Target, a DUF5753 domain-containing protein from Streptomyces: MDKAGNTAGVYARRHDDLFRQDYPDWFKPYADLEQGATAIVSYSSILIEGLAQTEEYAAAVFRAGHPTETEDEIRARVELRVQRQQILNRTSPPRLWMIVTESVLRMGVGGAEVMRGQLEHLAKLSERPNVTLQIHRARDGAPPTHLPFILLTVDGHQVAYSESWVGGGSVDRSTEAIAKTAEVCDHLRMTAASAQDSLDLLRSLAQQQGADE

Starting minibinder, 93 residues: GDDDEELIKAYLEYLESKAKELLEELEKYKEEGDEEKMEEAADKFFSVLFAILAAALRSEHYDKAKKIFRKALKKFFDILGGGKFSFFFSLYP

A model of the two together, with the target as the first chain:
Amino acid sequence: MDKAGNTAGVYARRHDDLFRQDYPDWFKPYADLEQGATAIVSYSSILIEGLAQTEEYAAAVFRAGHPTETEDEIRARVELRVQRQQILNRTSPPRLWMIVTESVLRMGVGGAEVMRGQLEHLAKLSERPNVTLQIHRARDGAPPTHLPFILLTVDGHQVAYSESWVGGGSVDRSTEAIAKTAEVCDHLRMTAASAQDSLDLLRSLAQQQGADE
Amino acid sequence: GDDDEELIKAYLEYLESKAKELLEELEKYKEEGDEEKMEEAADKFFSVLFAILAAALRSEHYDKAKKIFRKALKKFFDILGGGKFSFFFSLYP
């Protein structure tokens, strides 16, 4: 990787490799919609919402999902995810409502230190005026679905994003899909812990990291 | 009492066995390229993971259940990682 005599070609290629990290074709439409969203509701049932991930947590996720990639390739994925998160720092950021299952918060992705930092980050995000976070606790019963989804508001209209375990994700603009997703979202909002109880639980879980190891 | 804790322990061992079975099915269906069966196995697997957590939080077996939960989930990610089945990037927009 060292530059040799004439480094312009090698350096430029290295930069191009880092910036040419491609989203899957199915994800590009979602990423564009996300950039223009005024409101985002997400249900995180497997892993924490990407807009709320720390770099360390995201790296652990990407390593698990891409076990044959090099550290440089993983870093590029993390950088792309961090870049997406900048919508939260805009002058007029979207409203973000996250519903996270307790199981996700207890999965231990990346180990205790990574999870502690991730849980502390969620607690800080939830204190922002544009962010609401609720935890669906295990004591609240089985959730209505185990698959994550996102409901976006873009230009006054809603768009549903959902994933399957195997087939990837899809964006759906149909009235029927949006209505079904909104119904599940309403159920989750009503049954999950309050925002304050959720923040208290987040802080307790963060403090518990490492004590159980 | 003691009978309740032994029942929860036995239930957790049953759930661990079911999780391992579903992971084996998932790996088999992945090798066969049967995405519908993979989808079904994955959904059942997460139902079992939820049950493990729910049972553990009501008992003194939380540390054991947490280890079962984490080990099973790691295997799940290992099976679905790589190639066209690395859609975990897609699960976490």

The binder's helix 2 lies along target His146, Trp165 and Val166, helix 3 meets target Arg106 and Met107, and the C-terminus reaches an aromatic patch around target Phe27 and Tyr30. All structures and binding effects here are predicted by computation, not measured in a laboratory.

Each mutant is built from and compared with the incumbent, the best design so far. Mutated residues are the binder's, and the partners they touch are the target's.

## Mutant 1

Ala42 touches Trp165; Leu53, Ser103, Arg106 and Ala138; Gly81, faintly, Ala64 and Gly65; Phe87, Trp26 and Gly168. What does p.Ala42Leu + p.Leu53Asp + p.Gly81Leu + p.Phe87Leu do?

Result: Predicted affinity decreases. Leu81 packs more firmly, but Asp53 keeps only Ala138 and Leu87 disengages. Lost nonpolar packing may contribute.

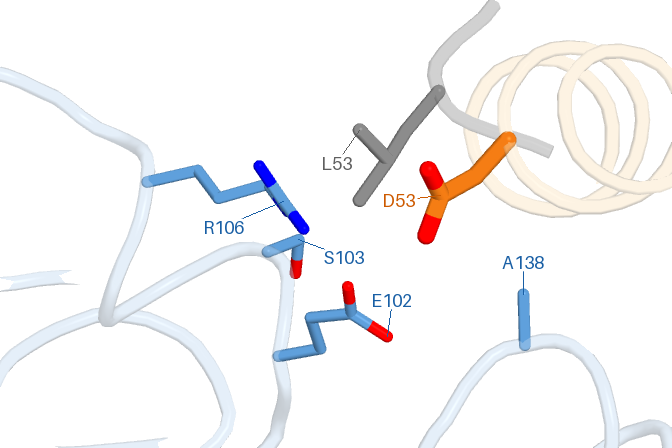
Binder p.Leu53Asp, old side chain gray and new orange, with target Ser103, Arg106 and Ala138 in blue. Here and below, any dashes link polar atoms that lie close in one sampled model; the discussion ignores those that don't recur across predictions.

## Mutant 2

Glu39 hydrogen-bonds to the Trp165 and Val166 backbone, Phe69 touches Ser103 and Met107, Phe85 meets Val166, and Phe88 grazes Ile46. How does p.Glu39Arg + p.Phe69Tyr + p.Phe85Tyr + p.Phe88Tyr fare?

Result: It is expected to hurt greatly, and no reliable pose emerges. Arginine cannot accept hydrogen bonds from backbone amides as glutamate can, one possible cause.

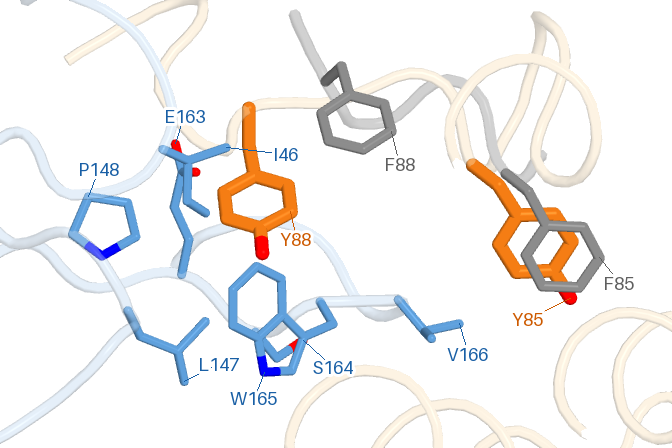
Binder p.Phe88Tyr + p.Phe85Tyr, overlaid on the earlier pose, near target Ile46 and Val166.

## Mutant 3

Phe46 lies against Ile46, His146 and Trp165, and Arg70 against Gly108. What follows from p.Phe46Met + p.Arg70Gln?

Result: Predicted affinity increases, and both mutations carry forward. Met46 retains His146 and Trp165, while Gln70 touches Met107 and hydrogen-bonds to the Arg106 backbone. Binder Ser90 gains a hydrogen bond to Glu163. Flexible methionine may fit better, or glutamine's amide may anchor helix 3.

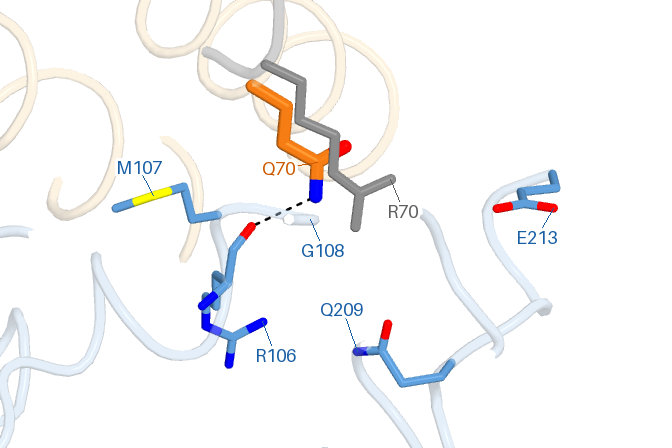
Binder p.Arg70Gln beside target Arg106, Met107 and Gly108.

## Mutant 4

Asp43 hydrogen-bonds to Trp165, and Tyr92 touches Tyr23 and Phe62. What comes of p.Asp43Asn + p.Tyr92Leu?

Result: Predicted affinity holds steady, so the incumbent stays. Asn43 keeps the hydrogen bond, which apparently needs no charge, and Leu92 finds Phe27.

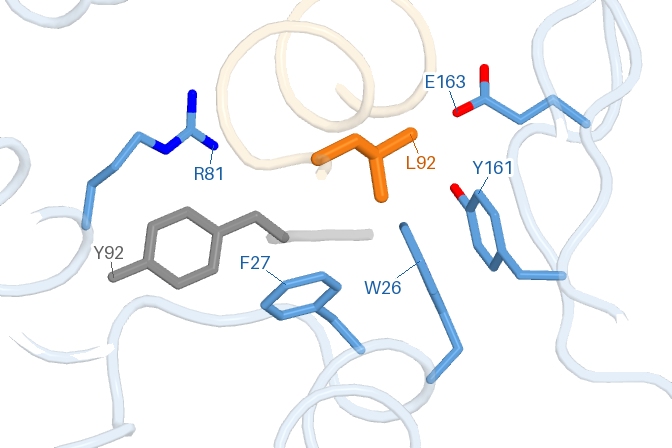
Binder p.Tyr92Leu near target Phe27 and Arg81, with the old binder overlaid on the new pose.

## Mutant 5

Asp43 bonds to Trp165, while Phe87 now only brushes Ile46. What about p.Asp43Asn + p.Phe87Ser?

Result: It roughly ties in silico and is not kept. The pose shifts, Asn43 again holds Trp165, and Ser87 grazes Trp26. The ring at 87 seems dispensable.

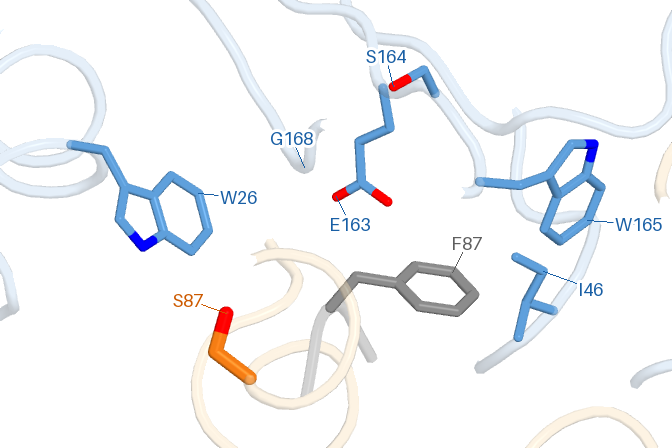
Binder p.Phe87Ser near target Trp26 and Ile46.

## Mutant 6

Gln70 engages the Arg106 backbone and Met107, and Phe89 skims Trp26. How does p.Gln70Asn + p.Phe89Met compare?

Result: Little change is predicted, and the incumbent stands. Met89 has no stable partner. Asn70 bonds to the Gly108 backbone instead, suggesting that either amide suits this target segment.

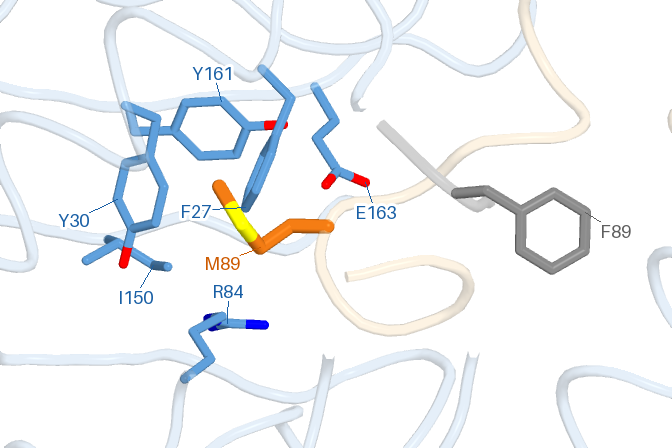
Binder p.Phe89Met near target Phe27 and Tyr30, with the old binder overlaid on the new pose.

## Mutant 7

Phe77 rests on Ile46 and Met107, and Lys84 grazes Val166. What does p.Phe77Asp + p.Lys84Glu do?

Result: It is expected neither to help nor to hurt, and is set aside. Neither acid engages the target, but binder Phe69 picks up Met107, perhaps compensating.

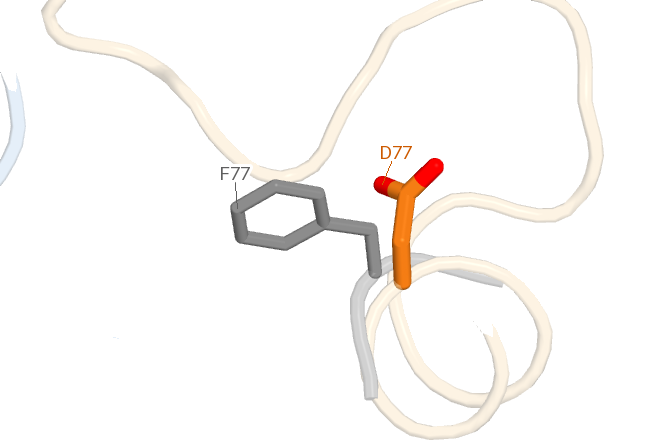
Binder p.Phe77Asp, with the old binder overlaid on the new pose and no target residue close enough to draw.

## Mutant 8

Phe76 contacts Trp165, and Tyr92 contacts Tyr23 and Phe62. What happens with p.Phe76Tyr + p.Tyr92Arg?

Result: Predicted affinity decreases sharply. Arg92 forms a salt bridge with Glu49, but the pose shifts and Tyr76 nearly leaves Trp165. Placing a hydroxyl or a charge among nonpolar residues may be costly.

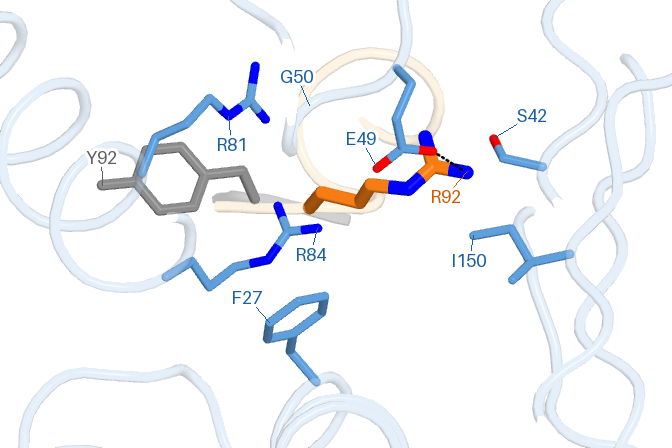
Binder p.Tyr92Arg among target Phe27, Glu49 and Ile150.

## Mutant 9

Ser47 hydrogen-bonds to His146, and Phe89 brushes Trp26. How does p.Ser47Asp + p.Phe89Ser fare?

Result: It performs about equally in silico and is not adopted. Asp47 keeps the bond and Ser89 the glancing contact, which may explain the tie.

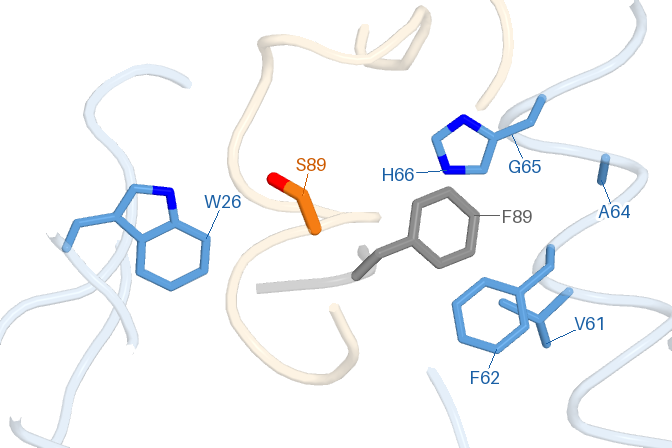
Binder p.Phe89Ser near target Trp26 and Phe62.

## Mutant 10

Neither Phe88 nor Pro93 has a consistent partner in the incumbent. What does p.Phe88Ile + p.Pro93His bring?

Result: Predicted binding is essentially unchanged, and the incumbent remains. Ile88 reaches Glu163 and His93 reaches Val61 and Phe62, so added contacts need not bring a predicted gain.

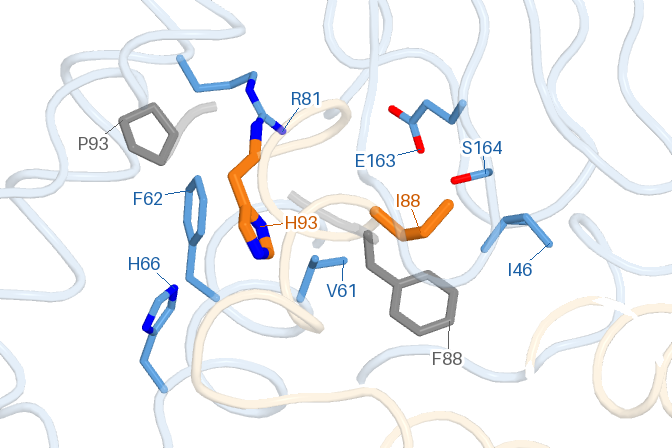
Binder p.Pro93His + p.Phe88Ile near target Phe62 and Glu163, with the old binder overlaid on the new pose.

## Mutant 11

Met46 touches His146 and Trp165, Phe76 touches Trp165, Phe88 is unengaged, and Leu91 grazes Arg81. What follows from p.Met46Tyr + p.Phe76Tyr + p.Phe88Val + p.Leu91Val?

Result: It is predicted to diminish binding severely, with no trustworthy pose. Tyr76 also appears in mutant 8, making a hydroxyl beside Trp165 a suspect, though never an isolated one.

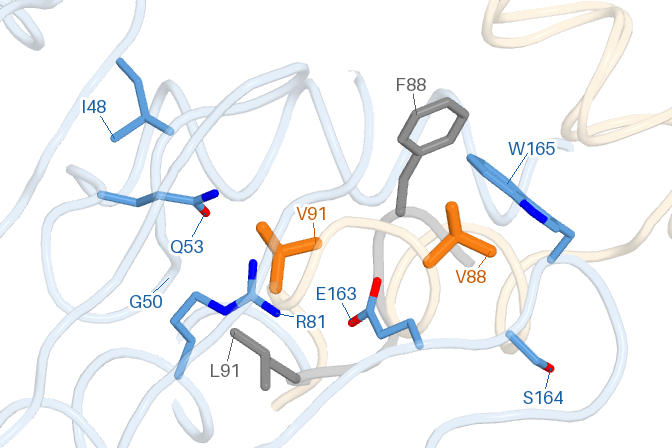
Binder p.Leu91Val + p.Phe88Val with target Arg81 and Glu163.

## Mutant 12

Glu24 has no partner, Phe50 covers Ala138 and Gly141 through Pro143, Leu57 skims Glu102, Arg106 and Ala138, and Lys66 pairs with Asp212. What about p.Glu24Asp + p.Phe50Met + p.Leu57Glu + p.Lys66Val?

Result: It outperforms the incumbent in silico, and all four mutations carry forward. Met50 lies against Ala138 and His146, and Glu57 forms a salt bridge with Arg139. These gains may outweigh the bridge that Val66 gives up.

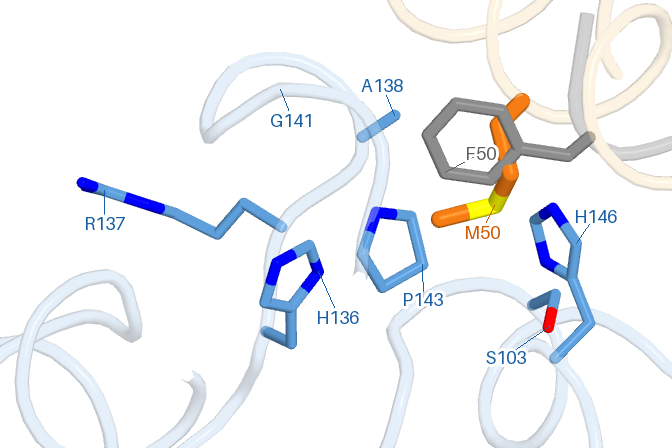
Binder p.Phe50Met beside target Ala138, Pro143 and His146.

## Mutant 13

Met46 touches His146 and Trp165; Met50, Ala138 and His146; Phe77, Ile46 and Met107; Leu91, Val61 and Phe62. How does p.Met46Gln + p.Met50Tyr + p.Phe77Ile + p.Leu91Ile compare?

Result: The set is expected to hurt. Tyr50 adds hydrogen bonds to His136, but both isoleucines pack less widely and binder Asp43 loses its Trp165 bond. Polar Gln46 may also suit the tryptophan ring poorly.

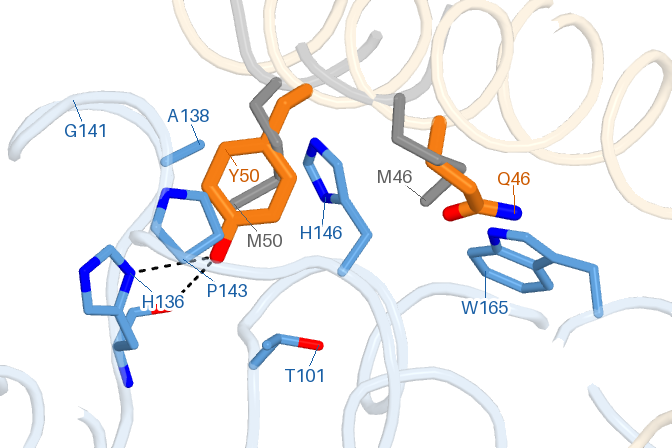
Binder p.Met50Tyr + p.Met46Gln near target His136, His146 and Trp165.

## Mutant 14

Glu35 touches Val166, Leu53 touches Arg106, Arg58 sits near like-charged Arg139, and Leu73 meets Met107. What does p.Glu35Gln + p.Leu53Tyr + p.Arg58Lys + p.Leu73Ala do?

Result: Predicted affinity decreases steeply. Tyr53 hydrogen-bonds to Glu102 and Arg106, yet the pose moves and binder Glu57 stops packing against Arg139. Tyrosine's bulk may displace its neighbours, and Ala73 may leave a cavity.

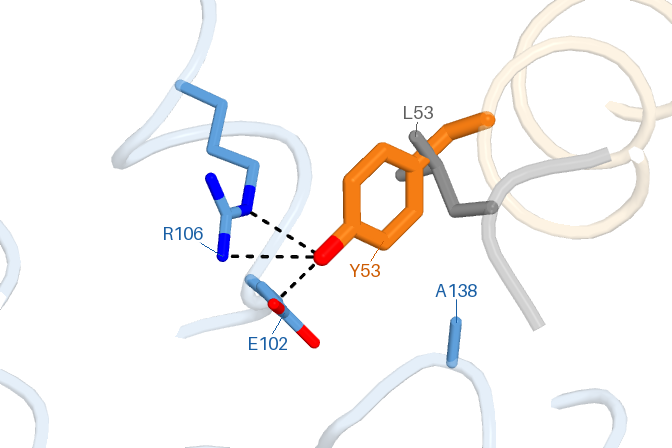
Binder p.Leu53Tyr beside target Glu102, Arg106 and Ala138.

## Mutant 15

Ala42 rests on Trp165, and Phe69 on Ser103 and Arg106. What comes of p.Ala42Thr + p.Phe69Met?

Result: It underperforms in silico. Met69 keeps both partners and Thr42 adds Leu147, but the pose shifts and binder Glu39 loses its hydrogen bond to Ser164. Branched threonine may crowd a tight spot.

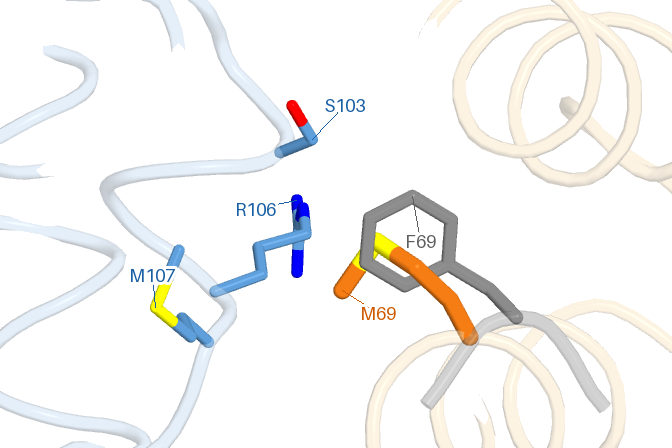
Binder p.Phe69Met near target Ser103, Arg106 and Met107.

## Mutant 16

Glu27 makes no lasting target contact, and Ser47 hydrogen-bonds to His146. How does p.Glu27Lys + p.Ser47Asp fare?

Result: The pair is predicted to boost binding and carries forward. Asp47 holds His146, Lys27 stays unengaged, and binder Ser90 gains Ile46. Because Asp47 also appears in the neutral mutant 9, it cannot take sole credit, and the contacts leave the gain largely unexplained.

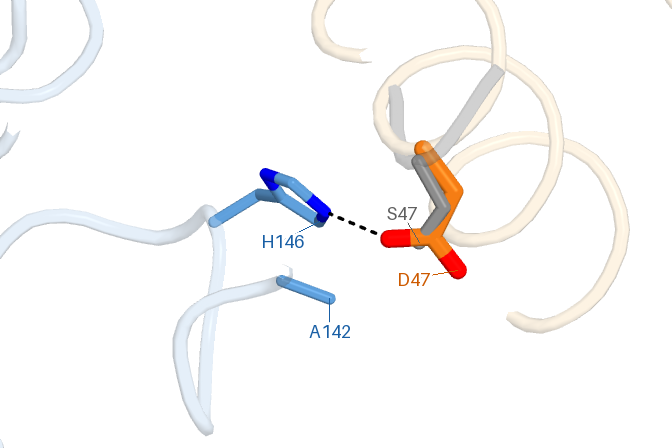
Binder p.Ser47Asp beside target Ala142 and His146.

## Mutant 17

Leu53 lies against Arg106, and Leu80 against Trp165. What happens with p.Leu53Phe + p.Leu80Met?

Result: Binding is predicted to diminish. Met80 keeps Trp165 and Phe53 adds Ser103, but binder Phe69 loses Arg106. The two phenyl rings may compete for space.

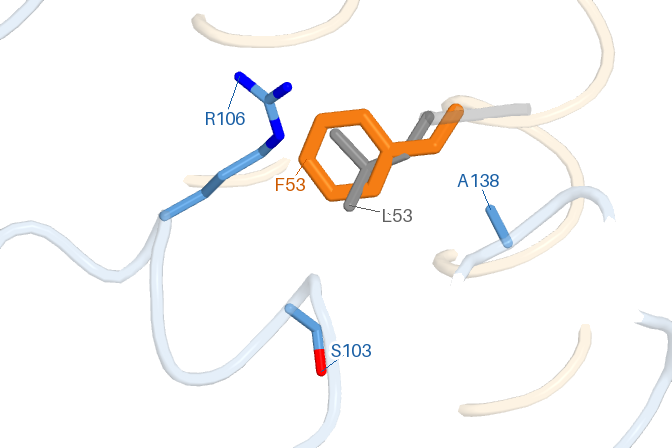
Binder p.Leu53Phe near target Ser103, Arg106 and Ala138.

## Mutant 18

Ala42 touches Trp165, while Ser86 has no regular partner. What does p.Ala42Phe + p.Ser86Pro do?

Result: Predicted affinity decreases. Pro86 stays unengaged and Phe42 adds Ile46, His146 and Leu147, but the pose shifts and binder Glu39 again loses Ser164. The resemblance to mutant 15 suggests that bulk at 42 unseats helix 2.

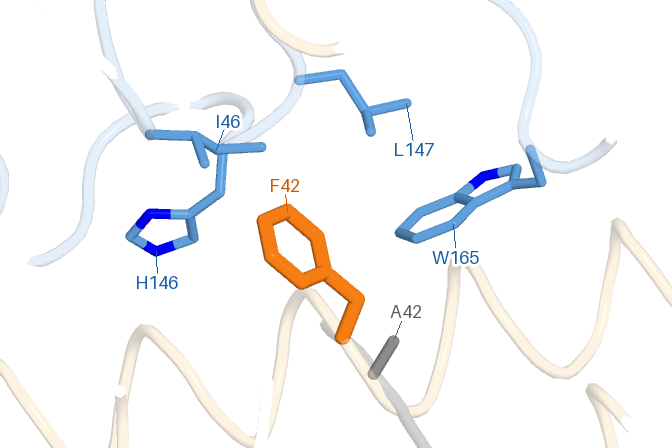
Binder p.Ala42Phe among target Ile46, His146, Leu147 and Trp165.

## What the target wants

The best design is mutant 16: GDDDEELIKAYLEYLESKAKELLDELKKYKEEGDEEKMEEAADKFMDVLMAILAAAERSEHYDKAVKIFQKALKKFFDILGGGKFSFFFSLYP

It carries p.Glu24Asp + p.Glu27Lys + p.Phe46Met + p.Ser47Asp + p.Phe50Met + p.Leu57Glu + p.Lys66Val + p.Arg70Gln and far outperforms the start in silico, with a confidently modelled interface.

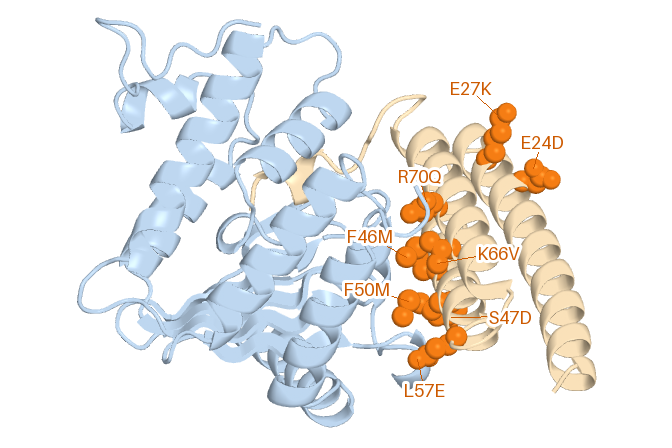
The final complex, target pale blue and binder pale orange, with side chains that differ from the start as orange spheres.

Every mutant combines mutations, so preferences at single positions are inferences. The predictions favor surrounding target Trp165 with nonpolar binder residues: small Ala42, flexible Met46, Phe76 and Leu80. They also favor hydrogen-bond acceptors nearby, with binder Glu39 facing the target's Ser164 to Val166 loop, aspartate or asparagine at 43 facing Trp165, and Asp47 facing His146.

Further along, the favored binder places Met50 against target Ala138 and His146, an acid at 57 opposite target Arg139, Leu53 against target Arg106, and an amide at 70 beside the target backbone. Binder positions 87 to 89 appear more tolerant.

The predictions disfavor combinations that enlarge binder Ala42, make Leu53 acidic or aromatic, reverse the charge of Glu39, or put tyrosine at 76, even when the new side chains add contacts.